# Mutating a nanobody against a bacterial acyltransferase

Target, an acyltransferase from Pseudomonadota (possibly a single domain): MNRFNPGYFTEDELRDFGIASVGVNVRVARNCTIIGLANISIGDNVRIDGYSTITASGEGFFKLGSYIHLGGHSTILATGGVVMDDFTCISHGVRIYTTSDDYSGEIITNP

Starting nanobody binder, numbered sequentially rather than by an antibody scheme: DVQLVESGGGLVQPGGSLRLSCAASESIGGTYIIAWYRQGPGEQRELVAVIGSGGPTYYADSVKGRFTISRDNAKNMVYLLMSNLRPEDTAVYYCNRDNYRPWGQGTQVTVSS

Predicted complex (target, then binder):
């Protein structure tokens, strides 16, 4: 795998690395930075484009439903919990932050 | 795979409370995301609450402040404490391991005078 065409993690690789749950037809670009994979779940037919940073470390969680496209160069800080509902398409470069103080999650639906 | 069984539903008057239980067949440790959903008559199933491996929770706007999700990993249980119930909370309630396809039978909650 090289820097210019890193490809995607397979579902089996994500399971081997300890993702909480993953469905089928899931593509996560290998050049994403993902911290807290055990606190992340992904449904079916999801694409996460490259150079995104996703953090669900500590007690946080990131729950993605199905039929989701998360655009590249996005930042998700899910220490307070983030829910991304089915059929959500997030544009390139989106930034979503939560706080752990509240223990209240965020839901993301189609804009 | 972990099997989840819902219980604790029933008939309650508006303003009342119920606690639903979600019993797991295996250890749920701190690594599983577990959620409650509900489906009212003629409605699509909707997400109600989520509990992650630790403290963070999520609640749908329609139940925030009235419902509390919690987990007891030692007992392999997840709970949904429902307070100040309203007729629109009437639904079959399901708990599920996140994005998992087999749905249980659910537990019926009916809020009626």
């Amino acid at each position: 795998m090289n820097r210019f065409n890193p490809g995607y993690f397979t579902e089996d690789e994500l399971r081997d690395f300890g993702i909480a749950s993953v469905g089928v037809n899931v593509r996560v670009a290998r050049n994403c930075t993902i911290i807290g994979l055990a606190n992340i779940s992904i449904g079916d037919n999801v694409r996460i484009d490259g150079y995104s940073t996703i953090t669900a470390s500590g007690e946080g969680f990131f729950k993605l439903g199905s039929y989701i496209h998360l655009g590249g160069h996005s930042t998700i800080l899910a220490t307070g919990g983030v829910v991304m509902d089915d059929f959500t398409c997030i544009s390139h470069g989106v930034r979503i932050y939560t706080t752990s103080d509240d223990y209240s999650g965020e839901i993301i639906t189609n804009p | 795979d972990v099997q989840l069984v819902e219980s604790g539903g029933g008939l309650v008057q508006p303003g009342g409370s119920l606690r639903l239980s979600c019993a797991a067949s295996e250890s749920i440790g701190g690594t599983y995301i577990i959620a409650w959903y509900r489906q009212g008559p003629g409605e699509q199933r909707e997400l109600v609450a989520v509990i992650g491996s630790g403290g963070p929770t999520y609640y749908a706007d329609s139940v925030k402040g009235r419902f509390t999700i919690s987990r007891d990993n030692a007992k392999n249980m997840v709970y949904l404490l429902m307070s100040n119930l309203r007729p629109e909370d009437t639904a079959v309630y399901y708990c599920n391991r996140d994005n998992y396809r087999p749905w249980g039978q659910g537990t019926q909650v009916t809020v009626s005078s």

All structures and binding outcomes here are computed predictions, and none comes from an experiment.

## 1. V50T/R101T

Problem: Would V50T/R101T be a predicted step backward for this binder?

Solution: Yes, predicted binding worsens sharply. The binder's Val50 (CDR2) rests against target Phe61 and Lys63, and its Arg101 (CDR3) forms a salt bridge with target Asp44. The mutant has no reliable pose. Threonine adds polarity at one site and removes charge at the other, and either could be responsible. The starting design remains the running best.

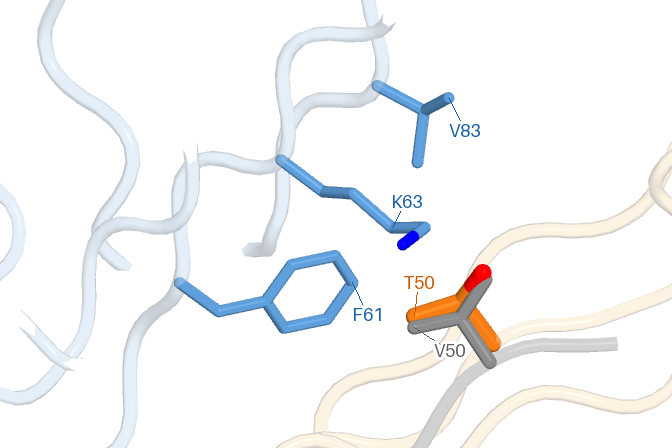
V50T near target Phe61, Lys63 and Val83, with the old side chain gray, the new one orange and target residues blue. In every panel, a dashed line is a polar contact in that particular model; some don't hold up in repeat predictions, and the text doesn't count them.

## 2. T57M/Y58S

Problem: Explain what T57M/Y58S does to predicted binding.

Solution: It impairs predicted binding. In CDR2, Thr57 hydrogen-bonds to the backbone of target Tyr103 and Gly105, while Tyr58 lies against target Val83, Gly105 and Ile107. The mutant's placement is uncertain. Losing threonine's hydroxyl or tyrosine's ring may matter, and neither mutation is kept.

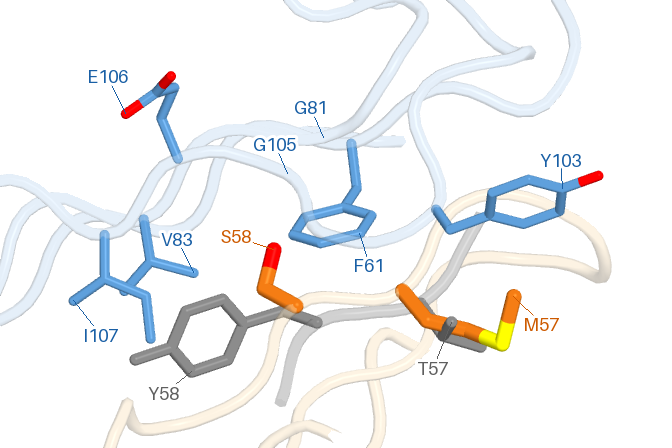
T57M/Y58S near target Val83, Tyr103, Gly105 and Ile107.

## 3. G52L

Problem: Suppose someone swaps in G52L. Would that be a predicted upgrade?

Solution: No, the prediction is a steep downgrade. Gly52 in CDR2 only grazes target Phe61. Leucine might seem a good partner for that ring, but no dependable binding pose emerges, suggesting there is little room for it. Glycine stays.

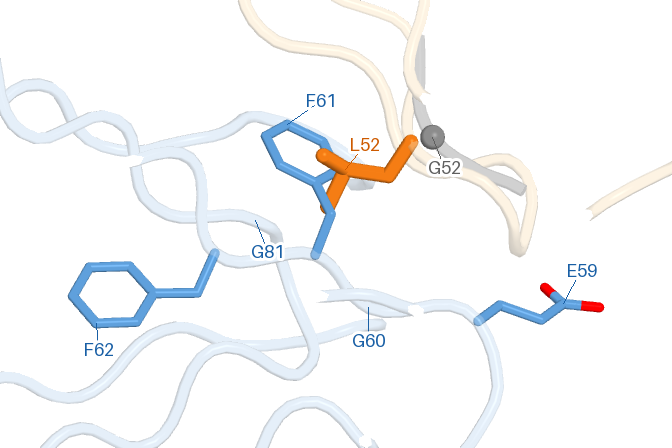
G52L laid onto the earlier design's pose, near target Glu59, Gly60 and Phe61.

## 4. G55T/Y58R

Problem: Would G55T/Y58R set predicted binding back?

Solution: Yes, predicted binding falls a long way. The backbone of Gly55 in CDR2 hydrogen-bonds to target Glu59, and the binder's Tyr58 covers a largely nonpolar patch. The mutant cannot be placed with confidence. Threonine may strain the loop, or arginine's charge may suit the patch poorly. Both are discarded.

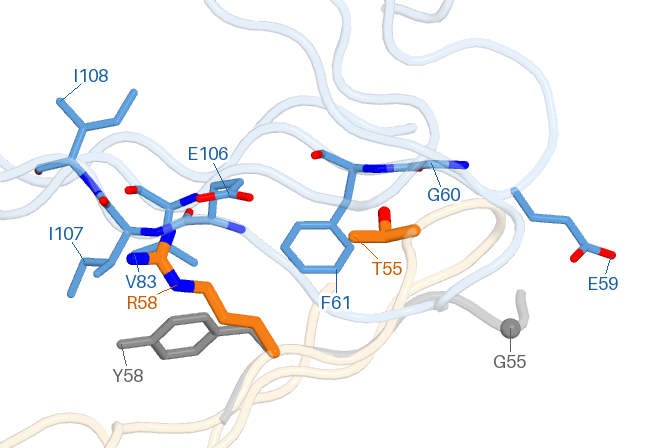
G55T/Y58R laid onto the earlier design's pose, near target Glu59, Phe61, Val83 and Ile107.

## 5. G52T

Problem: Explain how G52T affects predicted binding.

Solution: It severely impairs predicted binding and is dropped. The binder's Gly52 sits at the edge of target Phe61, and with threonine there the pose is unreliable. Since a smaller, more polar residue fares like leucine, the difficulty may lie in having a side chain at all.

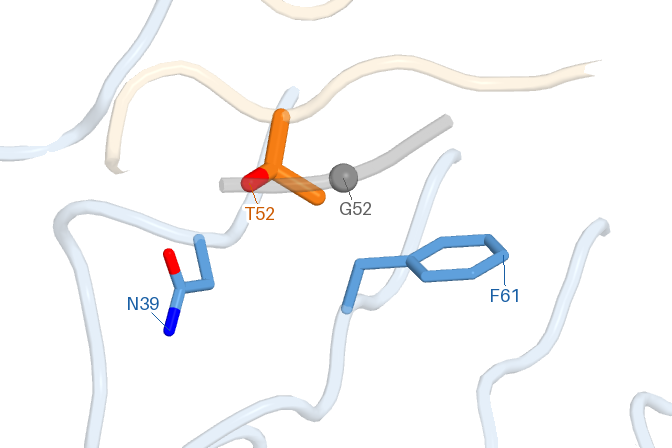
G52T near target Asn39 and Phe61.

## 6. P56R/D98G

Problem: Suppose P56R/D98G is introduced. Would the predictions count it as an upgrade?

Solution: Yes, it is a predicted upgrade and becomes the running best. Pro56 in CDR2 contacts target Glu59, Phe61, Gly80 and Tyr103. Arginine retains the first three and trades Tyr103 for target Ser100. It also adds a salt bridge to Glu59 and a hydrogen bond to the backbone of target Thr79.

In CDR3, Gly98 gives up aspartate's salt bridge with target Lys63 and its hydrogen bonds to target Ser21 and Ser41. In CDR1, Tyr32 now meets target Ala20 and Ala38, and Ile33 gains a backbone hydrogen bond with Ala38. A few contacts disappear, including one between binder Ile33 and target Ile40. The new salt bridge is a plausible benefit, but the two mutations cannot be credited separately.

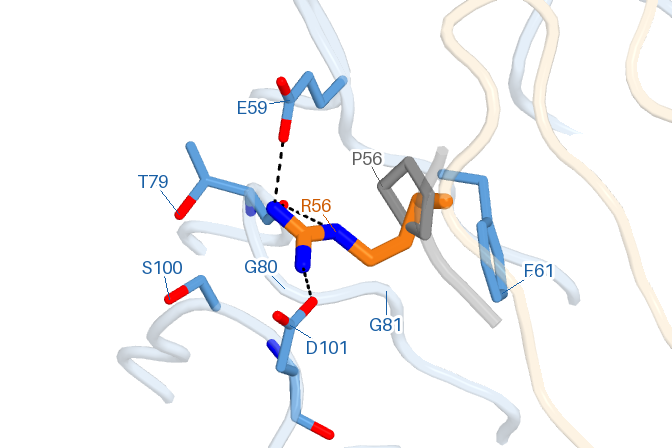
P56R near target Glu59, Phe61, Thr79, Gly80 and Ser100.

## 7. Y32W/I33Y

Problem: Would Y32W/I33Y be a step backward in the predictions?

Solution: Yes, predicted binding drops heavily. The binder's Tyr32 lies against target Ala20 and Ala38, while its Ile33 touches target Asn39 and Phe61 and bonds to the Ala38 backbone. The mutant yields no trustworthy pose. Either larger side chain could crowd CDR1, and neither is retained.

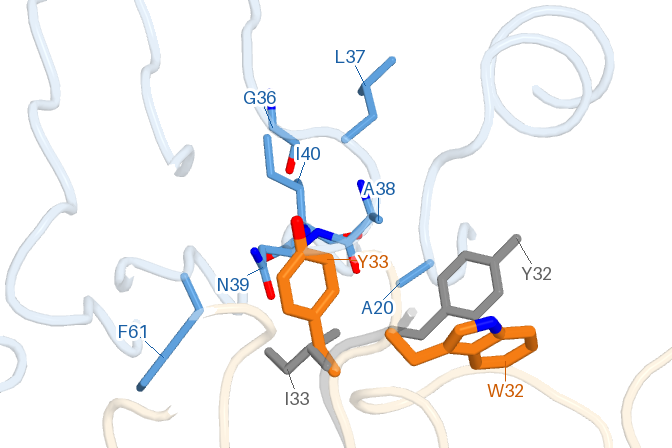
Y32W/I33Y laid onto the earlier design's pose, near target Ala20, Ala38, Asn39 and Phe61.

## 8. V50M/G52K

Problem: Explain what V50M/G52K does to the modelled binding.

Solution: It greatly weakens modelled binding and is set aside. The binder's Val50 leans on target Phe61, and its Gly52 skims target Asn39 and Phe61. The mutant's position is unresolved. Earlier results at position 52 make lysine a suspect, although methionine may contribute.

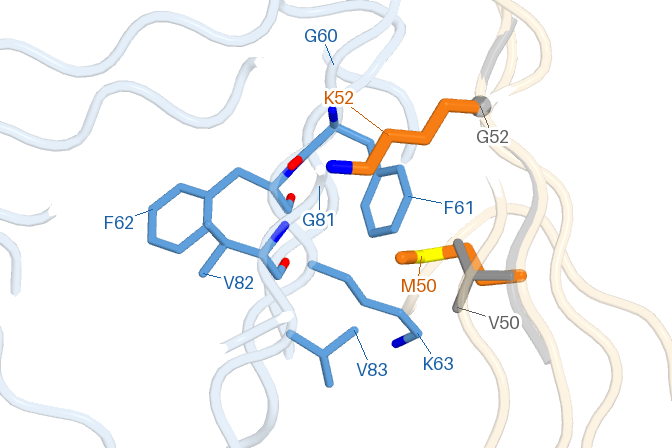
V50M/G52K laid onto the earlier design's pose, near target Phe61, Lys63 and Val83.

## 9. G52L

Problem: Suppose G52L is swapped into the running best, which now carries P56R/D98G. Would that be a predicted upgrade?

Solution: No, it is again a large predicted downgrade. The binder's Gly52 lightly touches target Asn39 and Phe61, and leucine leaves the pose in doubt. The rearranged interface apparently offers no extra room, so glycine remains.

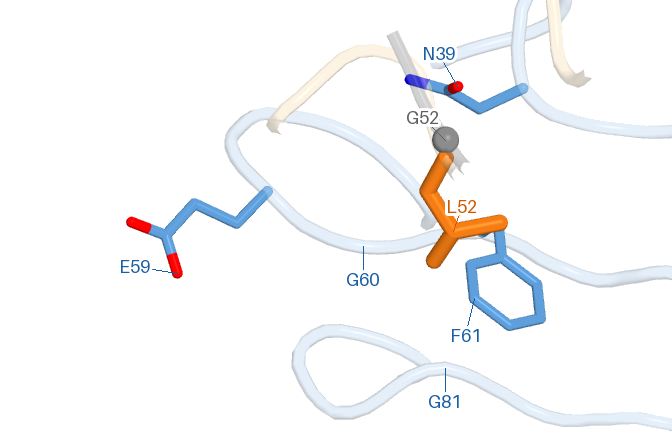
G52L laid onto the earlier design's pose, near target Asn39, Gly60 and Phe61.

## 10. G54A/Y100K

Problem: Would G54A/Y100K move predicted binding backward?

Solution: Yes, predicted binding becomes much worse, and the pair is rejected. Gly54 in CDR2 brushes target Gly58 and Glu59, while Tyr100 in CDR3 brushes target Ala20 and Ser21. No credible pose is found for the mutant, and such faint contacts do not explain the loss.

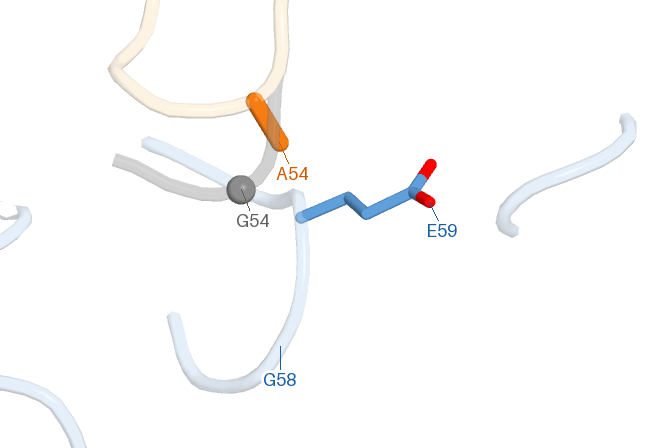
G54A near target Gly58 and Glu59.

## 11. N99Q

Problem: Explain the effect of N99Q on predicted binding.

Solution: It enhances predicted binding and joins the running best. Asn99 in CDR3 hydrogen-bonds to target Asp44 and, through its backbone, to target Ser21. Glutamine keeps the Ser21 bond and loses Asp44, but gains bonds to target Ser41 and the backbone of target Leu64. Its extra methylene probably lets the amide reach these strand residues. The gain comes despite binder Ala35 and Arg97 losing their packing against target Lys63 and Ala20, respectively.

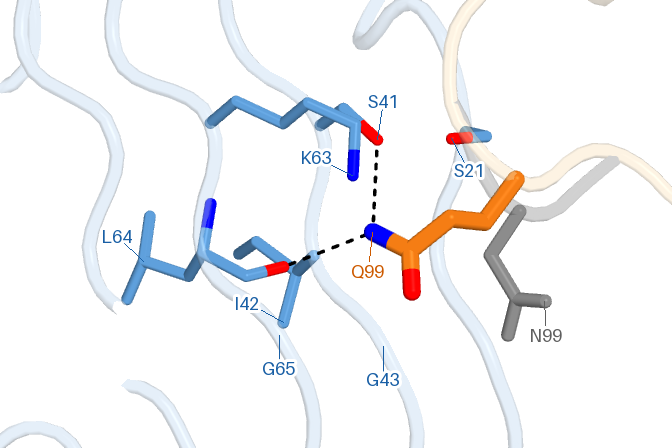
N99Q near target Ser21, Ser41, Lys63 and Leu64.

## 12. Y58R

Problem: Suppose someone introduces Y58R alone. Would predicted binding get an upgrade?

Solution: No, it takes a major predicted downgrade. The binder's Tyr58 now nestles against target Phe61 and Val83, and the arginine mutant has no convincing pose. A flexible, charged side chain seems a poor substitute for a ring on this hydrophobic surface. Tyrosine is retained.

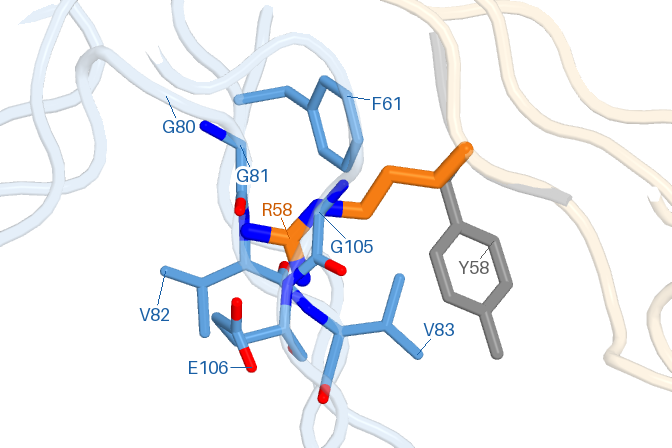
Y58R laid onto the earlier design's pose, near target Phe61 and Val83.

## 13. R97K

Problem: Would R97K be a predicted step backward?

Solution: Yes, predicted binding worsens, so arginine stays. Arg97 in CDR3 hydrogen-bonds to the backbone of target Ile19 and Ala20, whereas lysine merely grazes target Ser21. CDR1 also loses its Tyr32 contacts and its backbone bond to target Ala38, although binder Ile33 and Val50 regain target Ile40 and Lys63. Since the charge is unchanged, arginine's branched hydrogen-bonding group probably matters.

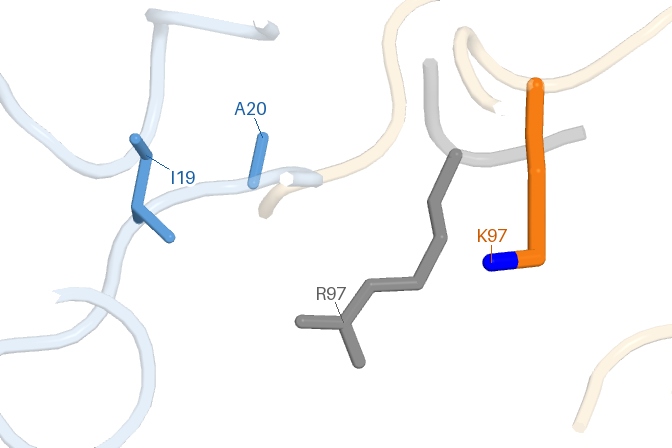
R97K near target Ile19 and Ala20.

## 14. Y58V

Problem: Explain what Y58V does to computed binding.

Solution: It strongly impairs computed binding and is dropped. Like Tyr58, the binder's valine touches target Phe61 and Val83, and it adds target Gly81, Gly105 and Ile107. However, the pose shifts. Binder Ile33 and Val50 gain contact with target Lys63, while CDR1 loses its hold on target Ala20 and Ala38. The ring may help set the binder's orientation, which added contacts apparently cannot make up for.

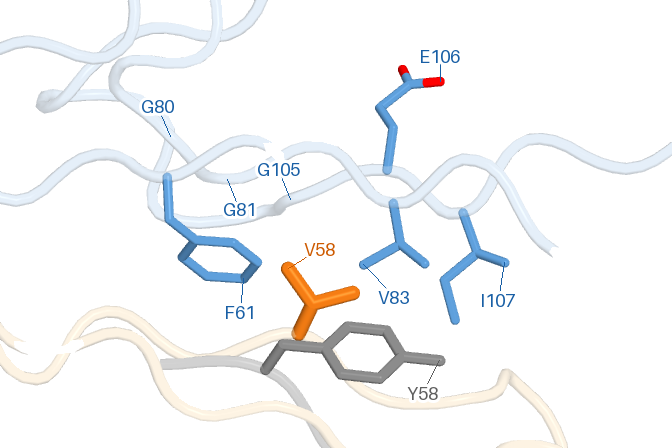
Y58V near target Phe61, Val83, Gly105 and Ile107.

## 15. Y100G

Problem: Suppose Y100G is swapped in. Would that be an upgrade in predicted binding?

Solution: No, it is a large predicted downgrade and is not kept. The binder's Tyr100 rests on target Ser21, while glycine makes no lasting contact. CDR1 again lets go of target Ala20 and Ala38, despite gains elsewhere around target Ile40 and Lys63. Glycine may make CDR3 too flexible to support the pose.

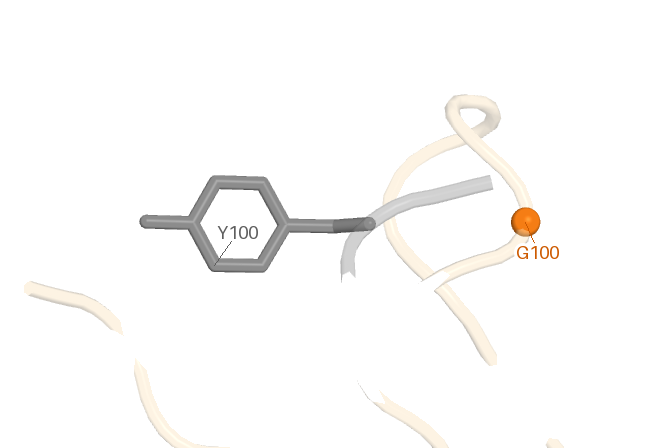
Y100G, with the old binder laid onto the new pose and no target residue close enough to be drawn.

## 16. I33L

Problem: Would I33L be a step backward for predicted binding?

Solution: No, it is a predicted step forward and enters the running best. The binder's Ile33 touches target Asn39 and Phe61. Leucine gives up Phe61 but fits against target Ala20, Asn39, Ile40 and Ser41, preserving the backbone bond to target Ala38. Binder Gln99 also gains contact with target Lys63. The isomers are equal in size, so branching farther from the backbone probably gives the better fit.

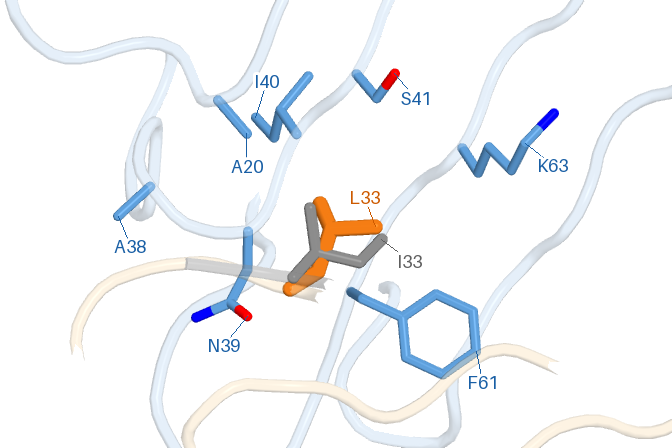
I33L near target Ala20, Ala38, Asn39, Ile40, Ser41 and Phe61.

## 17. Y100Q

Problem: Explain what Y100Q means for predicted binding.

Solution: It leaves predicted binding about the same, and the running best keeps tyrosine. The binder's Tyr100 lies against target Ser21, whereas glutamine only skims target Ala20 and Ser21. Binder Leu33 picks up target Phe61, and Gln99 trades target Lys63 for Ile42 and Gly43. The ring seems dispensable here, perhaps because glutamine, unlike glycine, still restrains the loop.

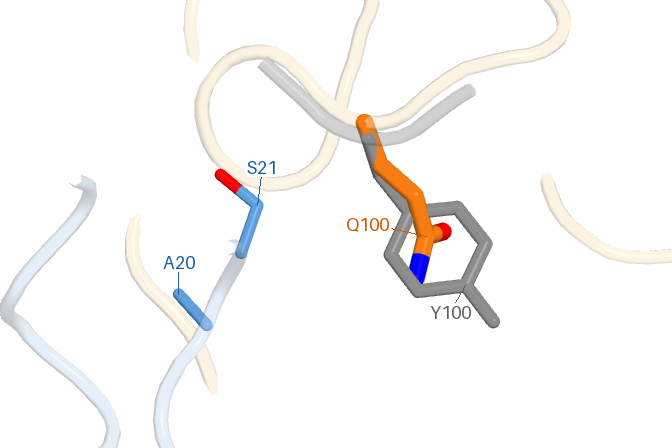
Y100Q near target Ala20 and Ser21.

## 18. L33F

Problem: Suppose someone tries L33F. Would that be a predicted upgrade?

Solution: No, the prediction is a severe downgrade, and leucine stays. The binder's Leu33 sits among target Ala20, Asn39, Ile40 and Ser41, and phenylalanine leaves no reliable pose. A rigid ring is probably too bulky, which would also fit the earlier mutant containing I33Y.

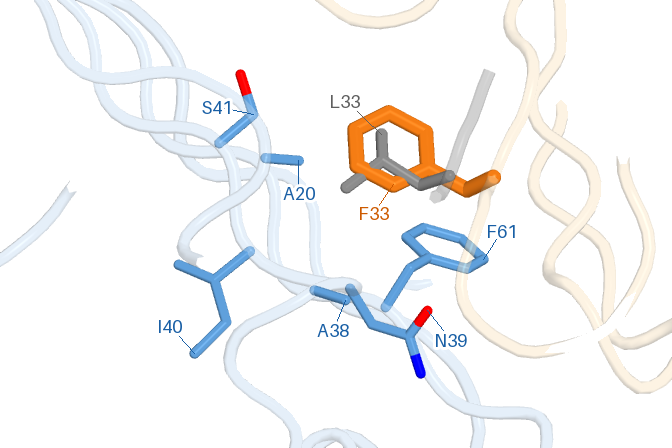
L33F near target Ala20, Asn39, Ile40 and Ser41.

## 19. G52R

Problem: Would G52R take predicted binding a step backward?

Solution: Yes, predicted binding worsens greatly, and glycine is kept. The binder's Gly52 makes only glancing contact with target Asn39 and Phe61, and the arginine mutant cannot be reliably positioned. Nonpolar, polar and charged replacements all fare badly, suggesting tight space or a backbone shape that needs glycine.

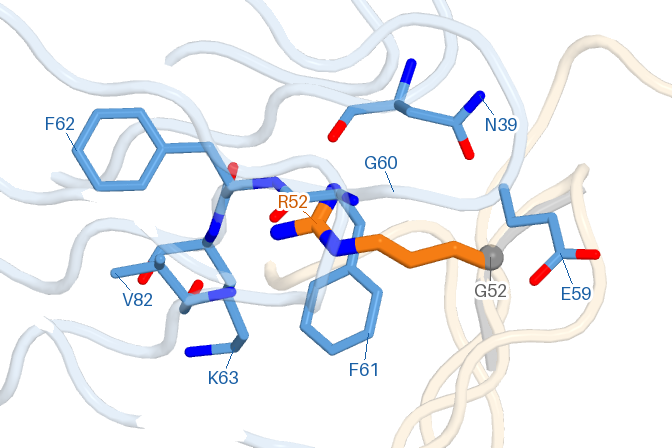
G52R laid onto the earlier design's pose, near target Asn39, Glu59 and Phe61.

## What this target wants from a binder

The best design carries I33L/P56R/D98G/N99Q. It is predicted to bind far better than the starting design, with moderate confidence in its interface.

Final sequence: DVQLVESGGGLVQPGGSLRLSCAASESIGGTYLIAWYRQGPGEQRELVAVIGSGGRTYYADSVKGRFTISRDNAKNMVYLLMSNLRPEDTAVYYCNRGQYRPWGQGTQVTVSS

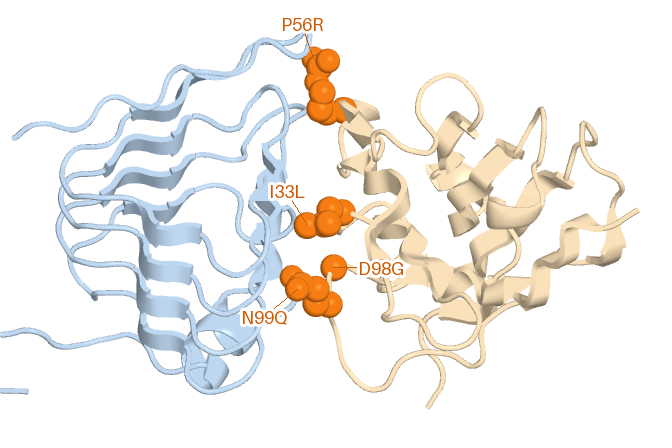
The whole final complex, with the target pale blue, the binder pale orange and side chains that differ from the start shown as orange spheres.

The predictions favor a binder that covers target Phe61 and Val83 with Val50 and the ring of Tyr58, while framework Tyr37 and Leu47 rest against target Lys63. In CDR1, they favor a medium-sized aliphatic residue, Leu33, against target Asn39, Ile40 and Ser41. Contact between CDR1 and target Ala20 and Ala38, partly through Tyr32, accompanies every improved design.

The favored polar side chains are long. Binder Arg97 reaches the backbone of target Ile19 and Ala20, and binder Gln99 reaches target Ser41 and Leu64. The binder's Arg56 and Arg101 pair with target Glu59 and Asp44, though neither is tested alone, and Arg56 arrives together with Gly98. Binder position 100 tolerates tyrosine or glutamine.

On the binder, the predictions argue against replacing Gly52, placing an aromatic ring at 33, exchanging Tyr58 for a small or charged residue, substituting lysine at 97, or cutting position 100 back to glycine.